Biochemist: A loop tryptophan stands out at this site on the target, a DUF3127 domain-containing protein from Hymenobacter.

The target reads: MPRRLPGYKVTATVYWAEPGQTDSDPLITADNSRIKRNHSSKDRWIALSRDMLKQNGGKFKYGDLVHVSGISPKLDGVYVLHDTMNRRLRRTIDLLVHKDEKLYGKWDNVRISRVAKPELQWQAS

The starting minibinder, 89 residues long, reads: MYKELEKKLDRLDDLLMKGDLEEATKVVREMAEIIMKAGKGAEFAKFFLENWEDSMEDVKKGKGSLKDLKQLYFYARGSLEELKRKAAQ

Predicted structure:
Amino acid sequence: MPRRLPGYKVTATVYWAEPGQTDSDPLITADNSRIKRNHSSKDRWIALSRDMLKQNGGKFKYGDLVHVSGISPKLDGVYVLHDTMNRRLRRTIDLLVHKDEKLYGKWDNVRISRVAKPELQWQAS
Amino acid sequence: MYKELEKKLDRLDDLLMKGDLEEATKVVREMAEIIMKAGKGAEFAKFFLENWEDSMEDVKKGKGSLKDLKQLYFYARGSLEELKRKAAQ
């Protein structure tokens, strides 16, 4: 049987990255990954609030696969954790989209969980 | 109210892209006043303003960055869209 990992209830929002006059490099995420200039929701990148990261007592680490449900058929699915959020936000996720997709929103009661990577998963036989 | 808040969010986005954080903060305060006077979303308005002011303090002390403020901007814009969806009946 596939291993089931705990789920968490969060608030979800979206964001995109644009260079600004005073930004350092807005395309570089917290784990030093580079967001493509033509990025979109199809890239499936996610940021989590700091309280959910392992270095702050949470369960998630950069590079984890994160299953998201409870938003919409377009935005639900599996994402890769590459980024974090403002330290004042708690139990919140941010889905990378593009400005032109016009996917603005905030959704409560969204569910996330870690997904085991296939090459790291072991099933008892 | 929604049209006025949308215009202020557009201005806030522009000010953040330019790095004019003092003017951006004035816009945030104006938005909070509009929401509080409307009597709907007062909890959000307090959350948004308090976290904005705290994040601005972090930036001034070198403990935060423009990214922290932009994330609050996206949160506020998403909240407006949520309110608009709930009001459409």
């Amino acid at each position: 049987m596939p291993r089931r990992l705990p789920g968490y209830k969060v608030t979800a929002t979206v964001y995109w990255a644009e260079p600004g006059q005073t930004d350092s490099d807005p395309l570089i995420t917290a784990d030093n990954s580079r967001i493509k200039r033509n990025h979109s929701s199809k890239d499936r990148w996610i940021a989590l609030s700091r309280d959910m990261l392992k270095q702050n007592g949470g369960k998630f680490k950069y590079g984890d696969l994160v299953h998201v449900s409870g938003i919409s058929p377009k935005l639900d699915g599996v994402y890769v954790l590459h980024d974090t959020m403002n330290r004042r936000l708690r139990r919140t996720i941010d889905l990378l989209v593009h400005k032109d997709e016009k996917l603005y929103g905030k959704w409560d009661n969204v569910r996330i969980s870690r997904v085991a990577k296939p090459e790291l998963q072991w099933q008892a036989s | 109210m929604y049209k006025e808040l949308e215009k202020k969010l557009d201005r806030l986005d522009d000010l953040l892209m330019k790095g004019d954080l003092e003017e951006a903060t004035k816009v945030v305060r104006e938005m909070a006043e509009i929401i509080m006077k409307a009597g709907k979303g007062a909890e959000f308005a307090k959350f948004f303003l308090e976290n904005w002011e705290d994040s601005m303090e972090d930036v001034k002390k070198g403990k935060g960055s423009l990214k922290d403020l932009k994330q609050l901007y996206f949160y506020a814009r998403g909240s407006l869209e949520e309110l608009k969806r709930k009001a459409a009946q």

Structural biologist: Every structure and outcome here is a computed prediction, not a laboratory measurement. Each design is compared with its parent, the best so far.

Biochemist: The binder's N51 rests against the target's R88, and D58 pairs with the target's R87. What do N51W and D58R do in helix 3?

Structural biologist: Predicted binding is much weaker. The tryptophan reaches the target's N86, R88 and L89, but R58 puts positive charge beside that loop's R87, probably turning attraction into repulsion.

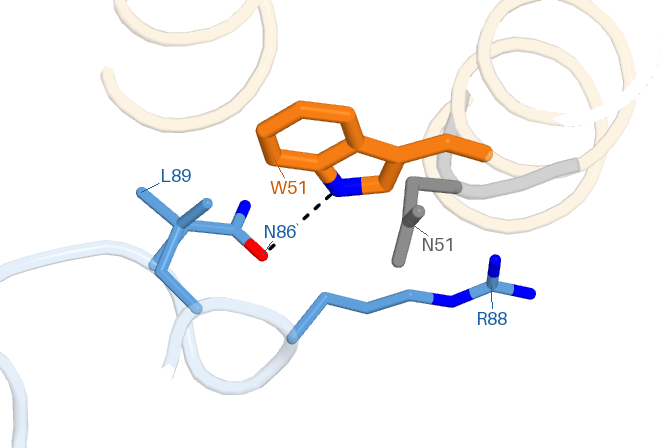
N51W near target N86, R88 and L89, with the old side chain gray, the new orange and target residues blue. These views use one predicted model apiece and draw its polar contacts as dashes; some don't hold up in repeat predictions, and the text doesn't count them.

Biochemist: And G19S, N51E and D68L? Those positions respectively graze the target's T22, lean on R88 and make a backbone hydrogen bond to N86.

Structural biologist: The design comes out far behind in the prediction. It has no reliable placement on the target, so contacts cannot say why.

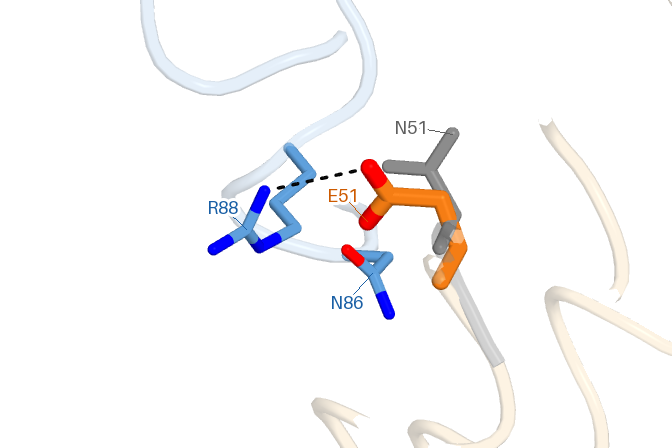
N51E with target N86 and R88.

Biochemist: In binder helix 4, S79 brushes the target's K106 and R85 bonds to that lysine's backbone. How about S79D with R85K?

Structural biologist: The modelled interaction gets weaker. D79 gains a salt bridge to the lysine, but the binder's E82 loses its own and K85 disengages, apparently a poor trade.

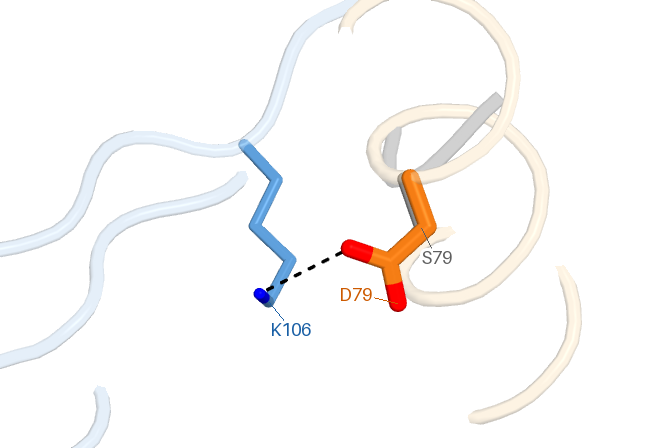
S79D with target K106.

Biochemist: What about L66Y and R77D, where the leucine skims the target's T22 and the arginine lies against its Y104?

Structural biologist: That is far inferior by the score. The tyrosine gains nothing and the short aspartate scarcely reaches the target's Y104, so lost packing may contribute.

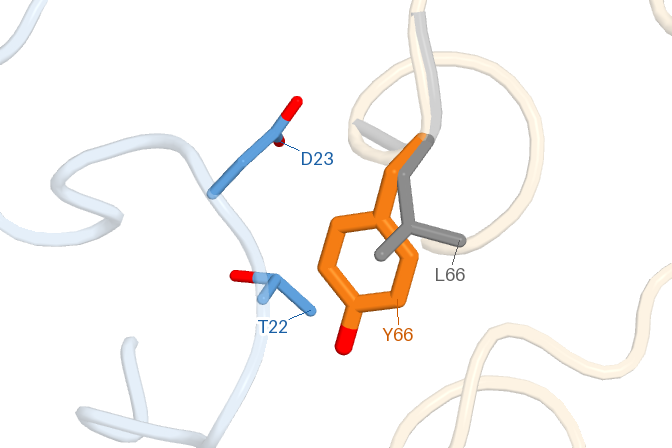
L66Y with target T22 and D23.

Biochemist: The binder's S55 hydrogen-bonds to the target's N86, and K67 pairs with the target's D83. What follows from S55E and K67Q?

Structural biologist: Much weaker predicted binding. The glutamate finds the target's R88, but neutral glutamine cannot keep the D83 salt bridge, which plausibly matters more.

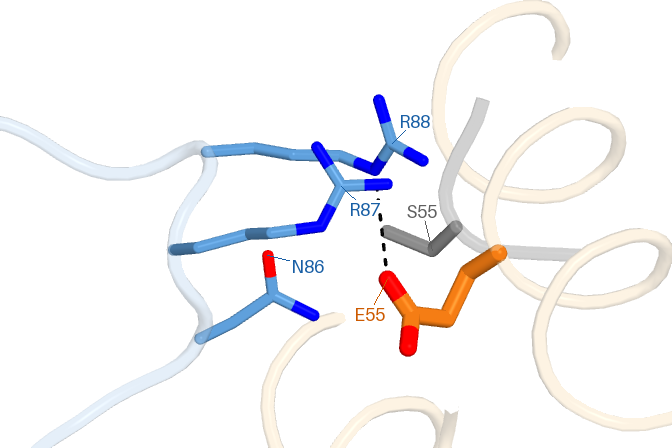
S55E with target N86, R87 and R88.

Biochemist: Take K67R, Q71S and E82Q. The old residues respectively pair with the target's D83, bond to its T84 and N86 backbone, and pair with K106 near acidic D108.

Structural biologist: This comes out ahead in the prediction and becomes the parent. The arginine keeps the target's D83 and adds a bond to its I28 backbone, the serine still holds N86, and the glutamine bonds to K106 and D108. Extra hydrogen bonding and relieved repulsion may both help, though no substitution is isolated.

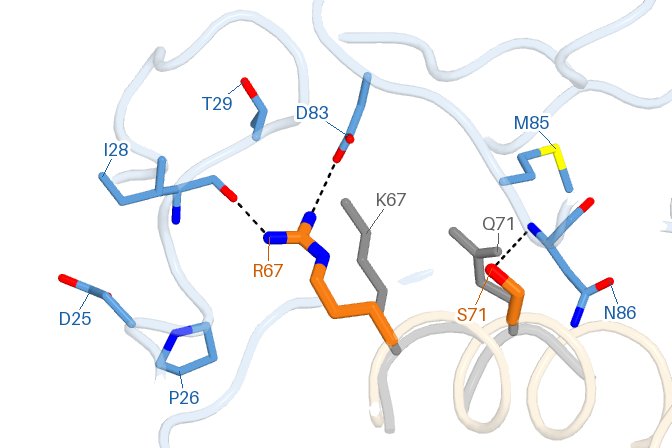
K67R and Q71S with target residues including I28, D83 and N86.

Biochemist: How do K70R and Y73M fare? The lysine hardly meets the target's E18, and the tyrosine has no lasting partner.

Structural biologist: The modelled interaction gets stronger, and both carry forward. R70 bonds to the backbone of the target's W16, a possible reason. M73 stays out of contact but could act indirectly.

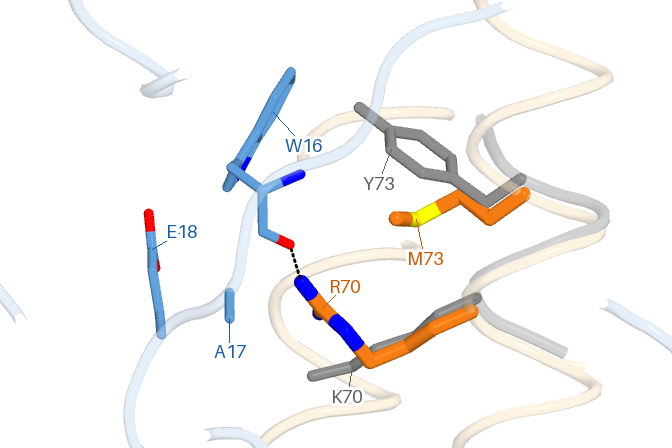
K70R and Y73M with target W16, A17 and E18.

Biochemist: Consider M17S, S71Q and L72Q. The helix 1 methionine meets the target's E18 and Q21, the serine sits against M85 and N86, and the leucine grazes N86.

Structural biologist: By the score, it is far inferior. S17 hydrogen-bonds to the target's E18 but gives up the packing and the Q21 backbone bond. Q71 adds contact with the target's L89, while the binder's D68 loses bonds. Those losses probably dominate.

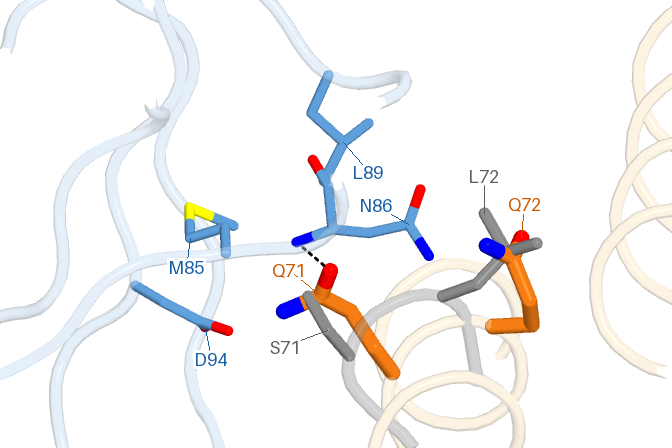
S71Q and L72Q with target M85, N86, L89 and D94.

Biochemist: What of R67I, L72S and F74L? The arginine holds the target's D83, the leucine skims N86, and the phenylalanine covers Y15 and W16.

Structural biologist: Predicted binding is far weaker, and the binder shifts. I67 and L74 both find hydrophobic contacts and S72 stays marginal, but the salt bridge to the target's D83 is gone, a likely cost.

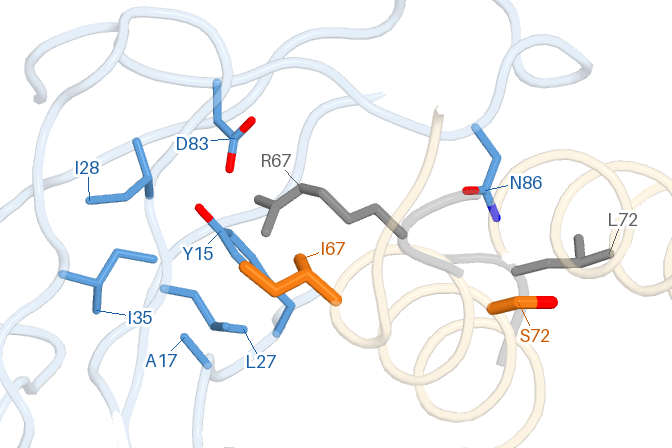
R67I and L72S with target residues including Y15, L27, D83 and N86.

Biochemist: And L66I with R70L, at positions that touch the target's T22 and bond to its W16 backbone?

Structural biologist: The prediction is about level, so the parent stays. The isoleucine keeps the target's T22 and the leucine settles on P26, suggesting that the backbone bond is replaceable.

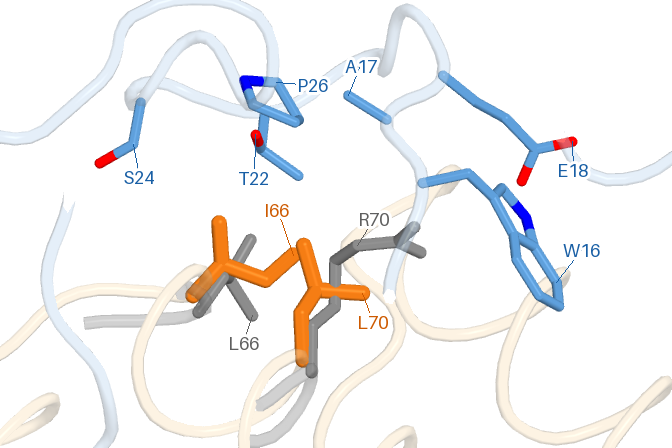
R70L and L66I with target residues including W16, T22 and P26.

Biochemist: Now F47R, R67N and D68P. The phenylalanine contacts the target's L89, the arginine its D83, and the aspartate its R50 and R87.

Structural biologist: The design falls far behind in the prediction. R47 and N67 make little or no contact, and P68 keeps only a backbone bond to the target's N86. Lost salt bridges probably hurt, and proline may strain the helix.

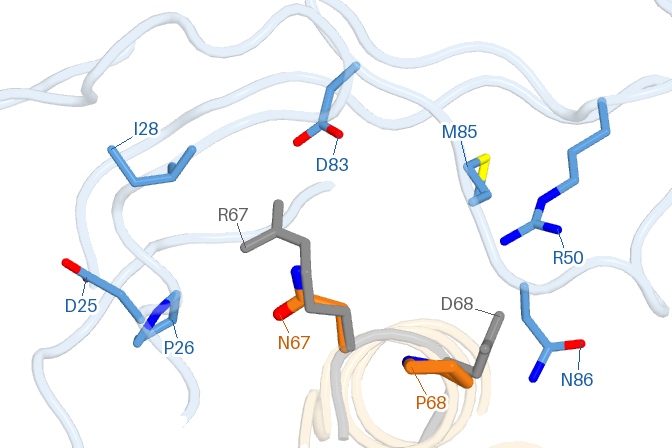
R67N and D68P with target residues including R50, D83 and N86.

Biochemist: What happens with F74L and Y75L? One ring lies on the target's Y15 and W16, the other on L89, T92 and K106.

Structural biologist: The modelled interaction gets much weaker. L74 keeps its partners, but L75 retains only the target's K106. Leucines seem too small to cover this surface.

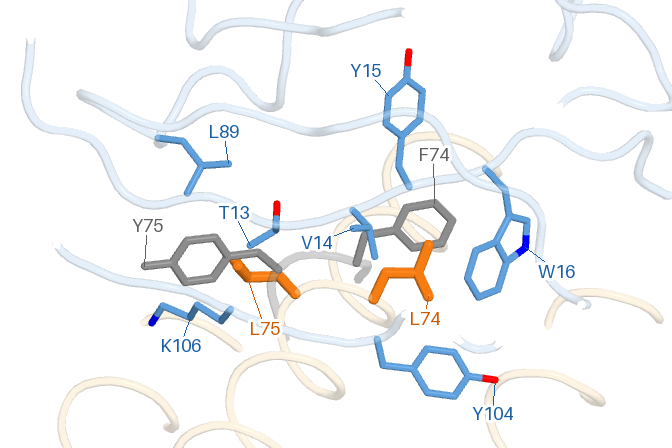
Y75L and F74L with target residues including Y15, W16, L89 and K106.

Biochemist: How about F47I, Y75F and R85K? Both old rings touch the target's L89, and the arginine now bonds to its Y104 backbone.

Structural biologist: It is inferior by the score. F75 keeps the tyrosine's contacts and adds the target's T13, while I47 and K85 lose their hold, making them the likelier causes.

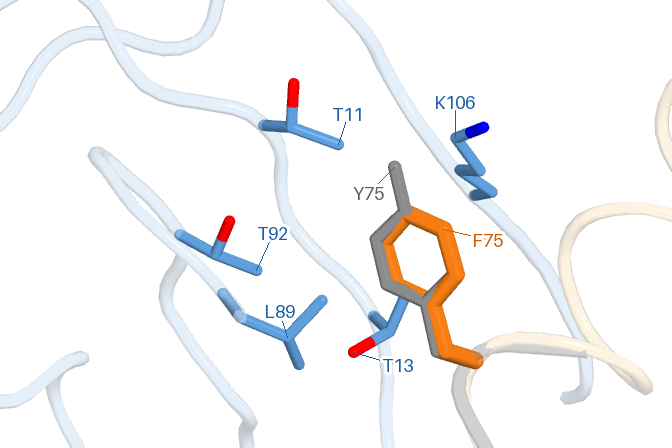
Y75F with target T11, T13, L89, T92 and K106.

Biochemist: D13L and S79V replace residues that only brush the target's W16 and K106. What changes?

Structural biologist: Predicted binding is stronger, giving a new parent. The leucine nestles against that tryptophan and the valine against the lysine. Covering the indole ring and the lysine's hydrocarbon stem may explain it, though their shares are unknown.

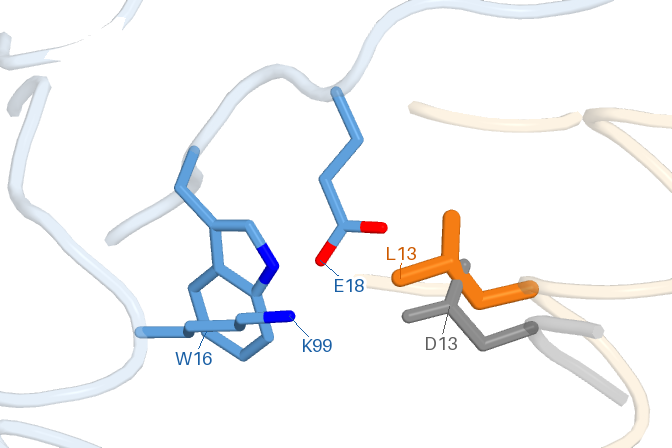
D13L with target W16, E18 and K99.

Biochemist: And G64W with R77W? The loop glycine just reaches the target's R87, and the arginine lies across W16 and Y104.

Structural biologist: That comes out behind in the prediction. W77 keeps both partners and W64 meets the target's T22, but the binder's K63 loses its backbone bond to the target's R87. Perhaps the loop needs glycine's flexibility.

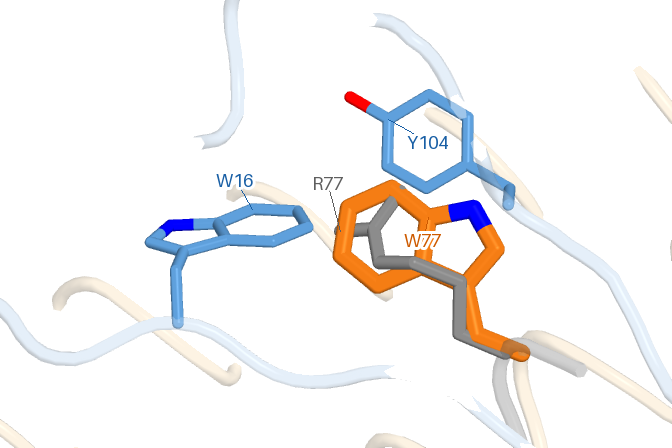
R77W with target W16 and Y104.

Biochemist: What about K63Q, G64W and D68S? All three positions meet the target's R87, and the aspartate also pairs with R50.

Structural biologist: The modelled interaction weakens. Neither loop residue holds a contact. S68 hydrogen-bonds to the target's R50 and N86, but lacks the charge that seems to suit those arginines.

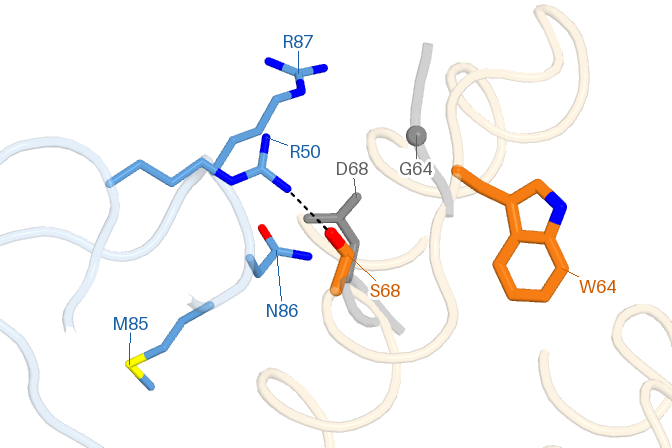
D68S and G64W with target R50, M85, N86 and R87.

Biochemist: And L72F with R77K, where the leucine now rests on the target's N86 and the arginine spans W16 and Y104?

Structural biologist: Predicted binding is weaker. F72 reaches the target's L89 as the binder's F47 loses it, hinting at crowding, and K77 no longer touches the target's W16.

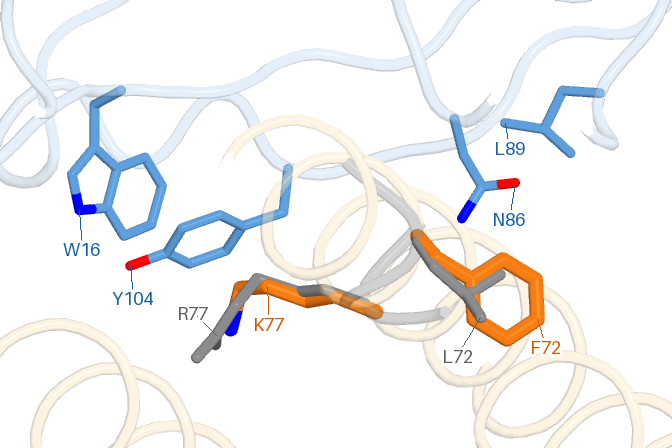
R77K and L72F with target W16, N86, L89 and Y104.

Biochemist: Which design is best overall?

Structural biologist: The one carrying D13L, K67R, K70R, Q71S, Y73M, S79V and E82Q. It is far ahead of the start in the prediction, with a confidently modelled interface.

Its sequence is: MYKELEKKLDRLLDLLMKGDLEEATKVVREMAEIIMKAGKGAEFAKFFLENWEDSMEDVKKGKGSLRDLRSLMFYARGVLEQLKRKAAQ

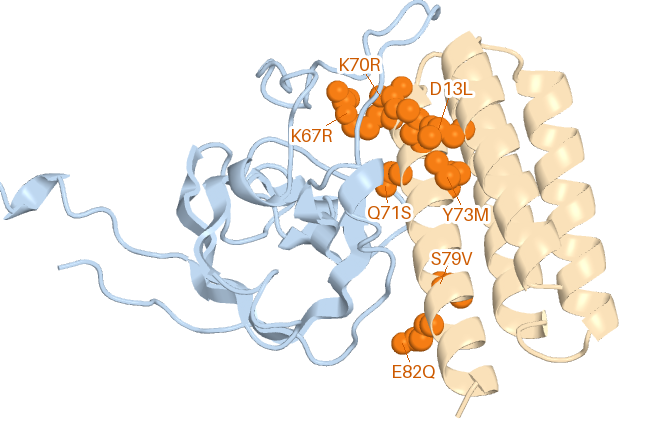
The final complex, with the target pale blue, the binder pale orange and side chains changed from the start as orange spheres.

Biochemist: So what does this target want from a binder?

Structural biologist: The predictions favor an interface carried by helix 4, with matched charges: arginine at 67 for the target's D83, and aspartate at 68 for its R50 and R87. In helix 3, acids at 54 and 58 face the target's R87 and R88. Neutral polar residues suit 71 and 82, beside the target's N86 and D108.

They also favor aromatic rings at binder positions 47, 74 and 75 over the target's L89, Y15 and W16. Leucine at 13 and arginine at 77 join in covering that tryptophan, methionine at 17 lies along its loop, and valine at 79 meets the target's K106. Binder position 70 looks tolerant.

Since the substitutions come in groups, each preference is an inference. The predictions disfavor removing the salt bridges at 67 and 68, putting positive charge near the target's R87, shrinking the interface rings, and adding bulk at binder position 64.